A leucine ends the target chain, and the starting antibody closes around it. The target is a hydrogenase maturation factor from Paenibacillus, possibly just one domain, and the binder is an antibody Fv. Every structure and binding effect here comes from computation, and none is an experimental finding.

Target: MEQFTINLNQIGGAYQQGDWEHIDAIYKRARARITQGSPVVLYRDTANGSFITVRVYEQLSELEEWIQHMEEEYGLTEPYLL

Starting design: VH: QVQLQESGPGLVKPSETLSLTCTVSGGSISSSNIKLGWIRQPPGKGLEWIGSIQSNGYTLYNPSLKSRVTISVDTSKNQFSLKMNSMTAADTAVYYCARALYEEVPGKPGKKRVADMYWGQGTLVTVSS VL: QSALTQPPSVSGAPGQRVAISCTGSSALIGPGNYVHWYQQLPRTAPKLLIYGNSNRPSGVPDRFSGSQSGTSASLVITGLQPEDEADYFCQSTDRSLRAKVFGTGTKVTVL

Backbone model:
């Protein structure tokens, strides 16, 4: 089954730049693909020029938990008042 | 008890840059559980969020102000600052700094709740020629 | 941009119940989008009153309560006291802009 991939280094950089449109486009595509039965693979680059699979999501609920965690890490969700 | 105090000029000429500093006493500003923010209120009007900063340097800005606002932290002085370029009469307001502290919800790893929030007393900035 | 609308004023006699509405688009109020409330006494800084729709911080009397339904949130004050005379602001997040938005404000008058 063809899989959808997300590079953790790239999405972290988008958060640092405040590129919300780009982030939201990635999440929209990931949600669509996982709903269609494609796994979503989260990976990061290594210093050796290879990559490490960090997590594989096969259910929308798992993907949504990770997205929520990312938003919390950058202080963007409940309960953050500022 | 945590206290916040704004300092800076009360009068700014049109087109000049506003520079305000918030000094925090009785609490840290360098924890990942702390967010620091600036909010303003034109006289007799409502509140407008300007932006915020975390101890790791991540900033969020009101998109209507983003092109002319910078928020920064000086952890060695327990201070954070607001710079706003190109001031106009529409920027006349009371400027507040604020600090929110969060904590992990017991038994729910990764979930946060508000522990406390404090605001400074506010400082009036008038933009006038 | 996004707006959170509140009534400009509400009033009640001591001991009565008043309610303040906060309405916005589904981008501002709805599932996963929490509403916070602030009290601003005359000539003072705002103070956090309710966060996350309905949670009271330590030190806030239980006569203040908050709720959310649909694209609306409500702050209720029961047992209205003279010291509750203040301006009240709701706040939420525009999630697409990751920006905080304050409501238009409501003046509560105690008769």

Numbering is sequential along each chain. Binder residues are marked heavy or light, and all others are the target's. The terminal Leu82 lies against heavy Lys35, Trp49, Ser52, Ala98, Ala100 and Met117, while the CDR-H3 and light-chain loops meet the preceding stretch, Glu78 to Leu81. Each trial modifies the running best and is compared with it.

## Trial 1: heavy 98 and 102

Heavy A98V with Y102W ranks lower than the start. In CDR-H3, heavy Ala98 sits against Leu82, while heavy Tyr102 rests on Pro79 and Tyr80 and hydrogen bonds to the Leu81 backbone. Both swaps add bulk and may crowd the tail, but the variant cannot be placed reliably enough to tell.

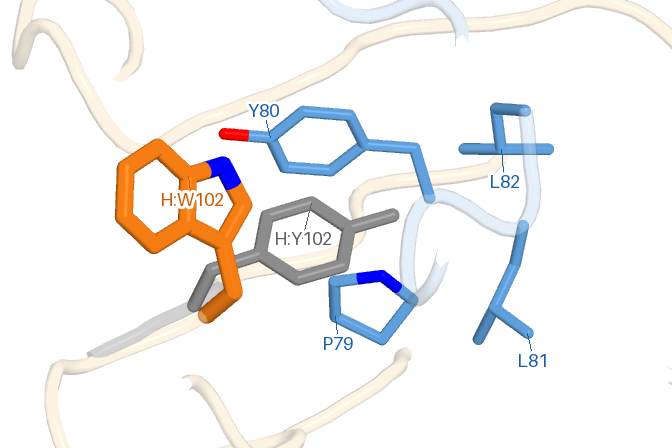
Heavy Y102W is overlaid on the earlier pose near Pro79 to Leu82, with the old side chain gray, the new one orange and target residues blue. Dashes in these pictures mark polar contacts in a single prediction; the text counts only contacts that most of the models share.

## Trial 2: light 34 and 51

Light Y34L with Y51L is predicted to weaken binding. Light Tyr34 in CDR-L1 lies against Glu78, and light Tyr51 in the framework grazes Leu81. Leucine offers neither a flat ring nor a hydroxyl, possibly a poor trade beside glutamate, though the new contacts are uncertain.

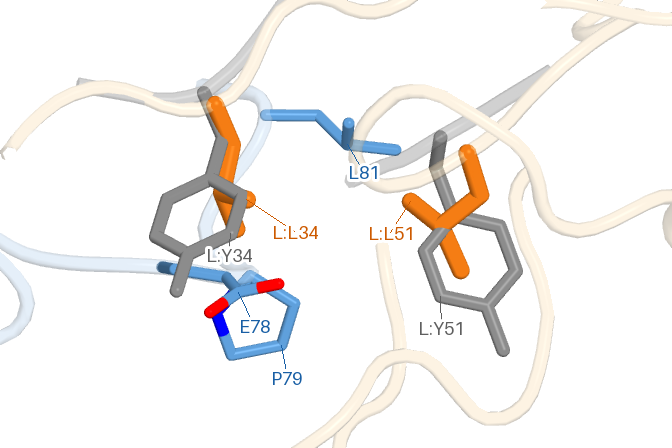
Light Y34L and Y51L are overlaid on the earlier pose beside Glu78, Pro79 and Leu81.

## Trial 3: heavy 36 and 117

With heavy L36W and M117F, predicted affinity rises. Heavy Phe117 in CDR-H3 contacts Leu81 and Leu82 as methionine did, and its rigid ring may seat them more snugly. Heavy 36 in CDR-H1 only brushes Leu82 before and after. Their contributions cannot be separated, and both enter the running best.

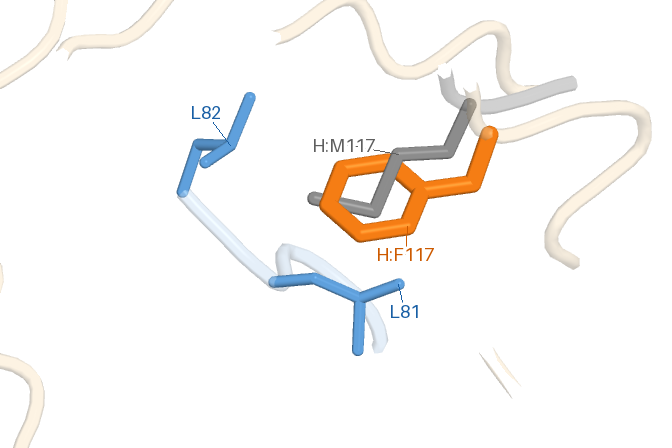
Heavy M117F is shown with Leu81 and Leu82.

## Trial 4: heavy 102 and 114, light 34

Heavy Y102F and V114F with light Y34F rank far lower. Both tyrosines lose their hydroxyls, which at heavy 102 removes the side chain's means of bonding to the Leu81 backbone. Heavy Val114, against Pro79 and Leu81, becomes much larger. Lost bonding or crowding could be responsible, but no dependable complex emerges.

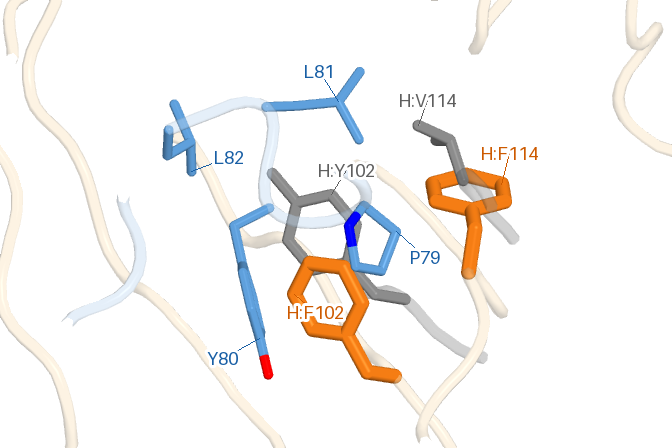
Heavy Y102F and V114F appear beside Pro79, Tyr80, Leu81 and Leu82.

## Trial 5: heavy 35 and 102

Heavy K35R with Y102N is expected to reduce affinity sharply. Heavy Lys35 in CDR-H1 bonds to the backbones of Gly75 and Leu82 and touches Tyr80. Arginine keeps the charge but has a broader tip, while asparagine lacks tyrosine's reach and ring. The binding arrangement becomes uncertain, so either could be the cause.

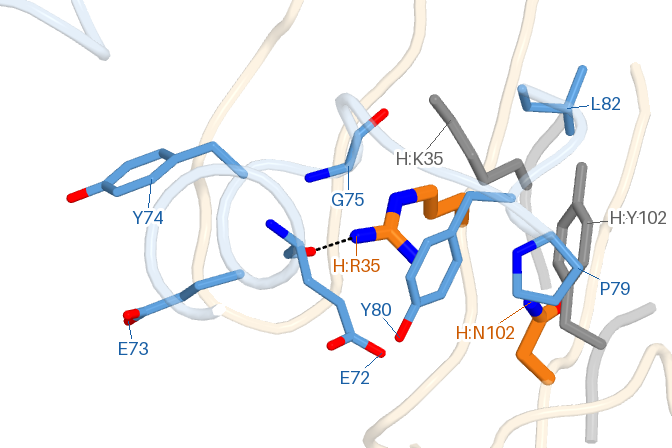
Heavy K35R and Y102N are drawn with Glu72 to Gly75, Pro79, Tyr80 and Leu82.

## Trial 6: heavy 112 and 117

Heavy K112P with F117Y is far inferior by the score. Proline constrains CDR-H3 where heavy Lys112 meets Pro79, and tyrosine brings a hydroxyl to the nonpolar contact with Leu81 and Leu82. A distorted loop or a buried polar group is plausible, although the model settles on no clear fit.

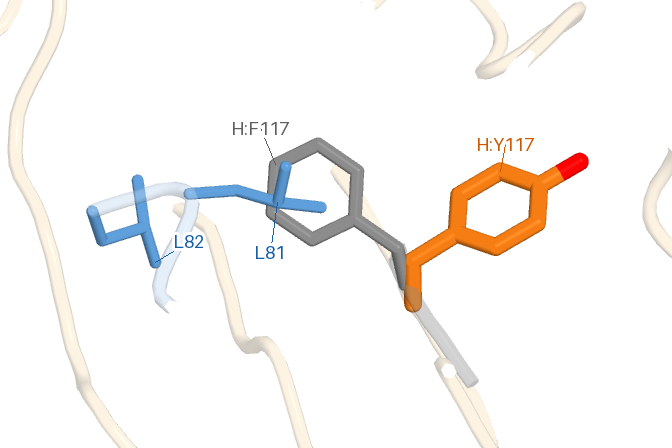
Heavy F117Y is overlaid on the earlier pose next to Leu81 and Leu82.

## Trial 7: heavy 113 and light 98

Predicted affinity falls steeply with heavy R113K and light R98K. Heavy Arg113 hardly reaches Pro79, whereas light Arg98 in CDR-L3 lies against Trp20 and Leu76 and forms salt bridges with Asp24 and Glu71. Lysine may be unable to span those acids as a guanidinium does, but there is no trustworthy placement to confirm this.

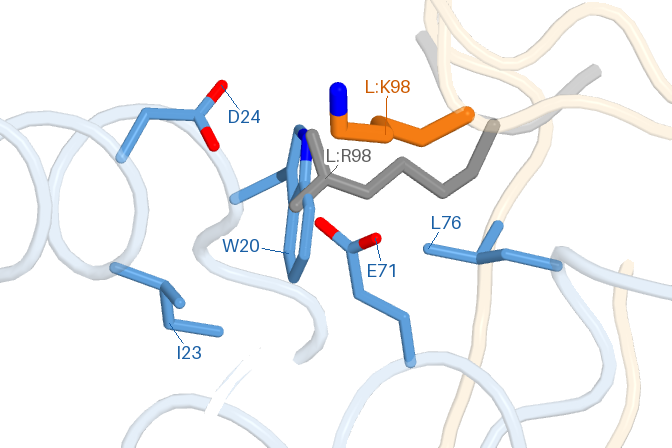
Light R98K is shown among Trp20, Ile23, Asp24, Glu71 and Leu76.

## Trial 8: heavy 102 and 111

Heavy Y102R with K111T ranks much lower. Heavy Lys111 has no lasting target contact, so suspicion falls on replacing the ring over Pro79 and Tyr80 with a flexible, charged side chain. The variant's own contacts are unresolved.

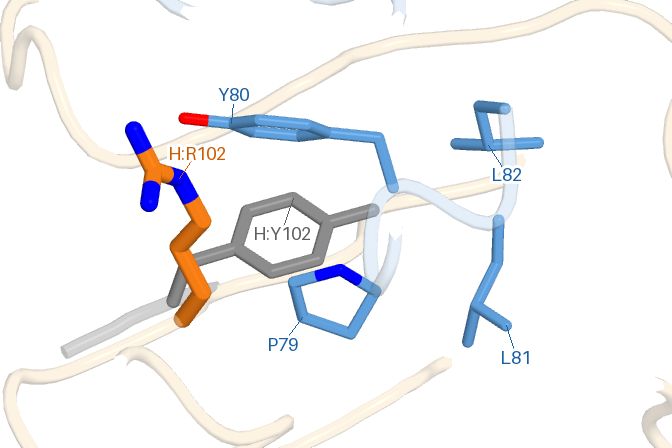
Heavy Y102R is overlaid on the earlier pose beside Pro79 to Leu82.

## Trial 9: heavy 102 and 111, light 100

Heavy Y102G and K111L with light K100Y are predicted to weaken binding greatly. Glycine removes the side chain at heavy 102, and heavy 111 had no stable contact to lose. Light Lys100 in CDR-L3 bonds to the Tyr80 backbone and touches both terminal leucines, where a ring may not fit. No convincing binding mode remains to distinguish these effects.

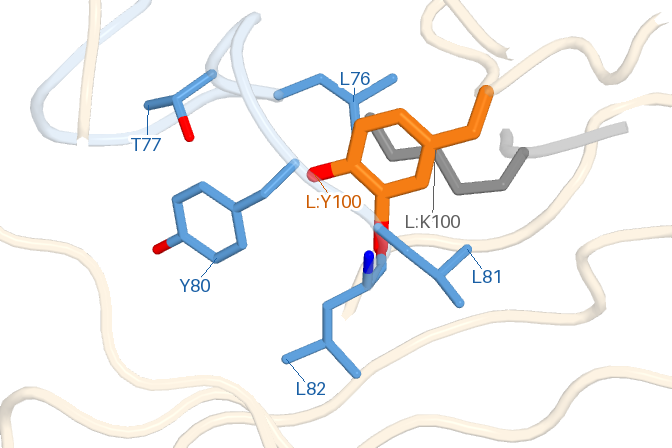
Light K100Y appears with Leu76, Thr77, Tyr80, Leu81 and Leu82.

## Trial 10: heavy 56, 109 and 111

Heavy N56K, P109R and K111S together are superior by the score. In CDR-H2, heavy Asn56 only skims Glu73, but the longer, positive lysine rests against it and forms a salt bridge. Heavy Tyr58 also gains contact with Glu73. Heavy 109 and 111 hold no steady contact before or after, making the bridge the likeliest explanation, though it is not tested alone. All three swaps carry forward.

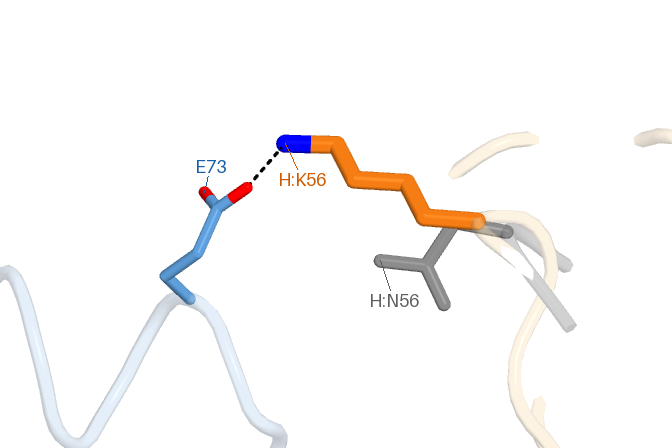
Heavy N56K is shown beside Glu73.

## Trial 11: heavy 102 and 117

Heavy Y102L with F117D ranks far below the running best. The binder shifts: heavy Leu102 meets Thr77 and Glu78 instead of the Pro79 to Leu81 stretch, and heavy Asp117 loses hold of both leucines. Heavy Lys35 also lets go of Tyr80 and Leu82. Small gains at Gly75 and Leu76 do not compensate. An acid probably suits the leucines poorly, and leucine cannot supply tyrosine's hydrogen bond.

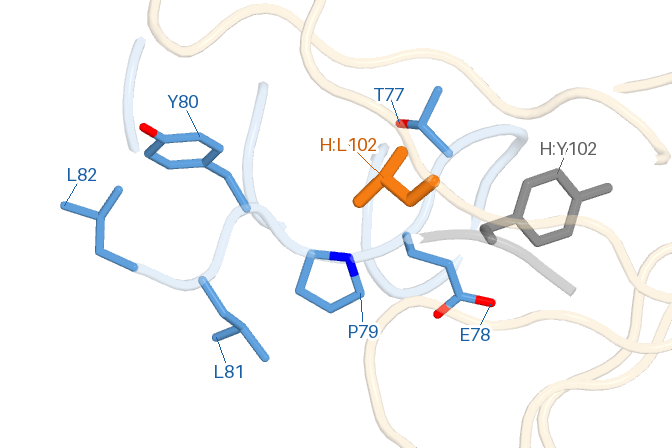
Heavy Y102L is drawn with the target stretch from Thr77 to Leu82.

## Trial 12: heavy 108 and light 97

Heavy K108R with light L97R is expected to enhance affinity. Heavy 108 stays without a steady partner, and light 97 in CDR-L3 keeps its bond to Trp20 through its own backbone. The contacts do not explain the gain, though added positive charge may suit this acidic site. Both swaps join the running best.

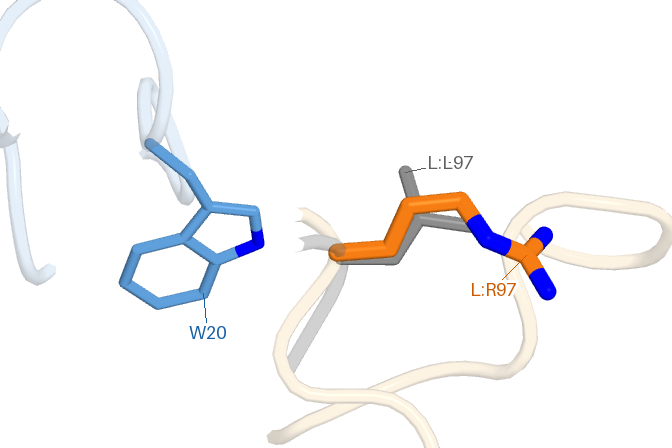
Light L97R is shown next to Trp20.

## Trial 13: heavy 102 and light 34

With heavy Y102G and light Y34L, predicted affinity falls a long way. Heavy Gly102 gives up the Tyr80 contact and the bond to the Leu81 backbone. Light Leu34 still touches Glu78, but its backbone no longer bonds to it. New contacts from heavy Ala100 to Leu82 and light Thr93 to Glu78 apparently cannot offset these losses.

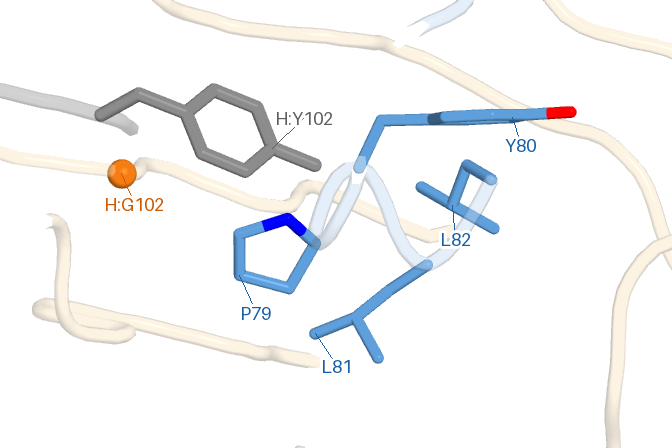
Heavy Y102G appears beside Pro79, Tyr80, Leu81 and Leu82.

## Trial 14: heavy 56 and light 97

Heavy K56N with light R97L, restoring both starting residues, is inferior by the score. The Glu73 salt bridge disappears, while light 97 keeps its backbone bond to Trp20. Heavy Tyr58 gains a bond to the Tyr15 backbone and heavy Tyr102 touches Pro79. The result supports the two positive charges as a pair without showing which matters more.

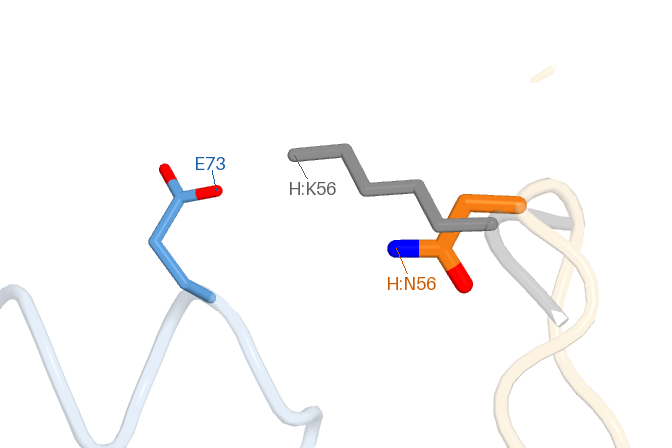
Heavy K56N is drawn with Glu73.

## Trial 15: heavy 54 and light 100

Heavy Q54N with light K100Q leaves predicted affinity about level. The shorter heavy Asn54 in CDR-H2 keeps the bond to the Glu73 backbone but now only touches Gly75. Light Gln100 contacts Tyr80 and both leucines without lysine's backbone bond. Heavy Tyr102 trades Tyr80 for contact and a backbone bond at Thr77, so losses and gains may balance. Neither swap is kept.

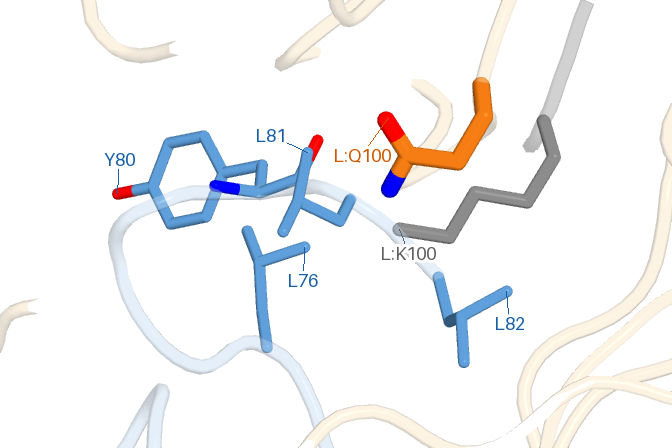
Light K100Q is shown with Leu76, Tyr80, Leu81 and Leu82.

## The resulting design

The best design overall comes from trial 12 and carries heavy L36W, N56K, K108R, P109R, K111S and M117F with light L97R. It ranks far higher than the start, with moderate confidence in its predicted interface. In this final model, heavy Arg109 also forms a salt bridge with Glu65, and heavy Lys112 with Glu72.

Final design: VH: QVQLQESGPGLVKPSETLSLTCTVSGGSISSSNIKWGWIRQPPGKGLEWIGSIQSKGYTLYNPSLKSRVTISVDTSKNQFSLKMNSMTAADTAVYYCARALYEEVPGRRGSKRVADFYWGQGTLVTVSS VL: QSALTQPPSVSGAPGQRVAISCTGSSALIGPGNYVHWYQQLPRTAPKLLIYGNSNRPSGVPDRFSGSQSGTSASLVITGLQPEDEADYFCQSTDRSRRAKVFGTGTKVTVL

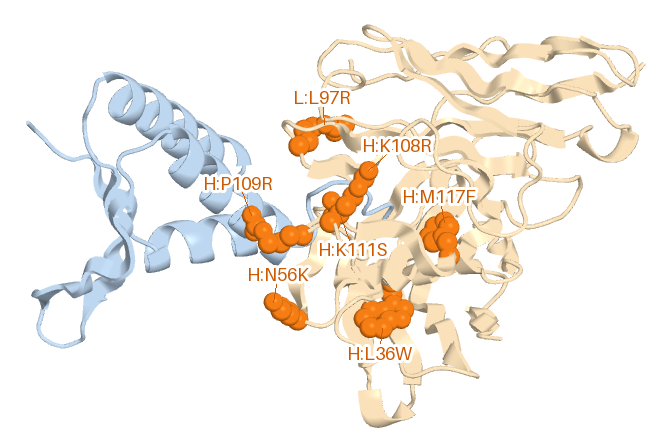
The whole final complex shows the target in pale blue, the binder in pale orange and side chains that differ from the start as orange spheres.

## What the target wants

The predictions favor a nonpolar seat for Leu81 and Leu82, with phenylalanine at heavy 117 alongside heavy Trp49, Ala98 and Val114. They also favor polar groups that hold the tail's backbone: heavy Lys35, Ser52 and Tyr102, and light Gln91. Light 100 accepts lysine or, in the pairing tried, glutamine. Every variant replacing heavy Tyr102 or light Tyr34 ranks lower, although each includes other swaps.

Around the tail, the models favor long positive side chains facing acids, notably light Arg98 at Asp24 and Glu71 and heavy Lys56 at Glu73. With the caveat that all swaps come in combinations, they argue against extra bulk at heavy 98, heavy 114 or light 100, polar groups at heavy 117, proline at heavy 112, and treating lysine and arginine as interchangeable at heavy 35 or light 98.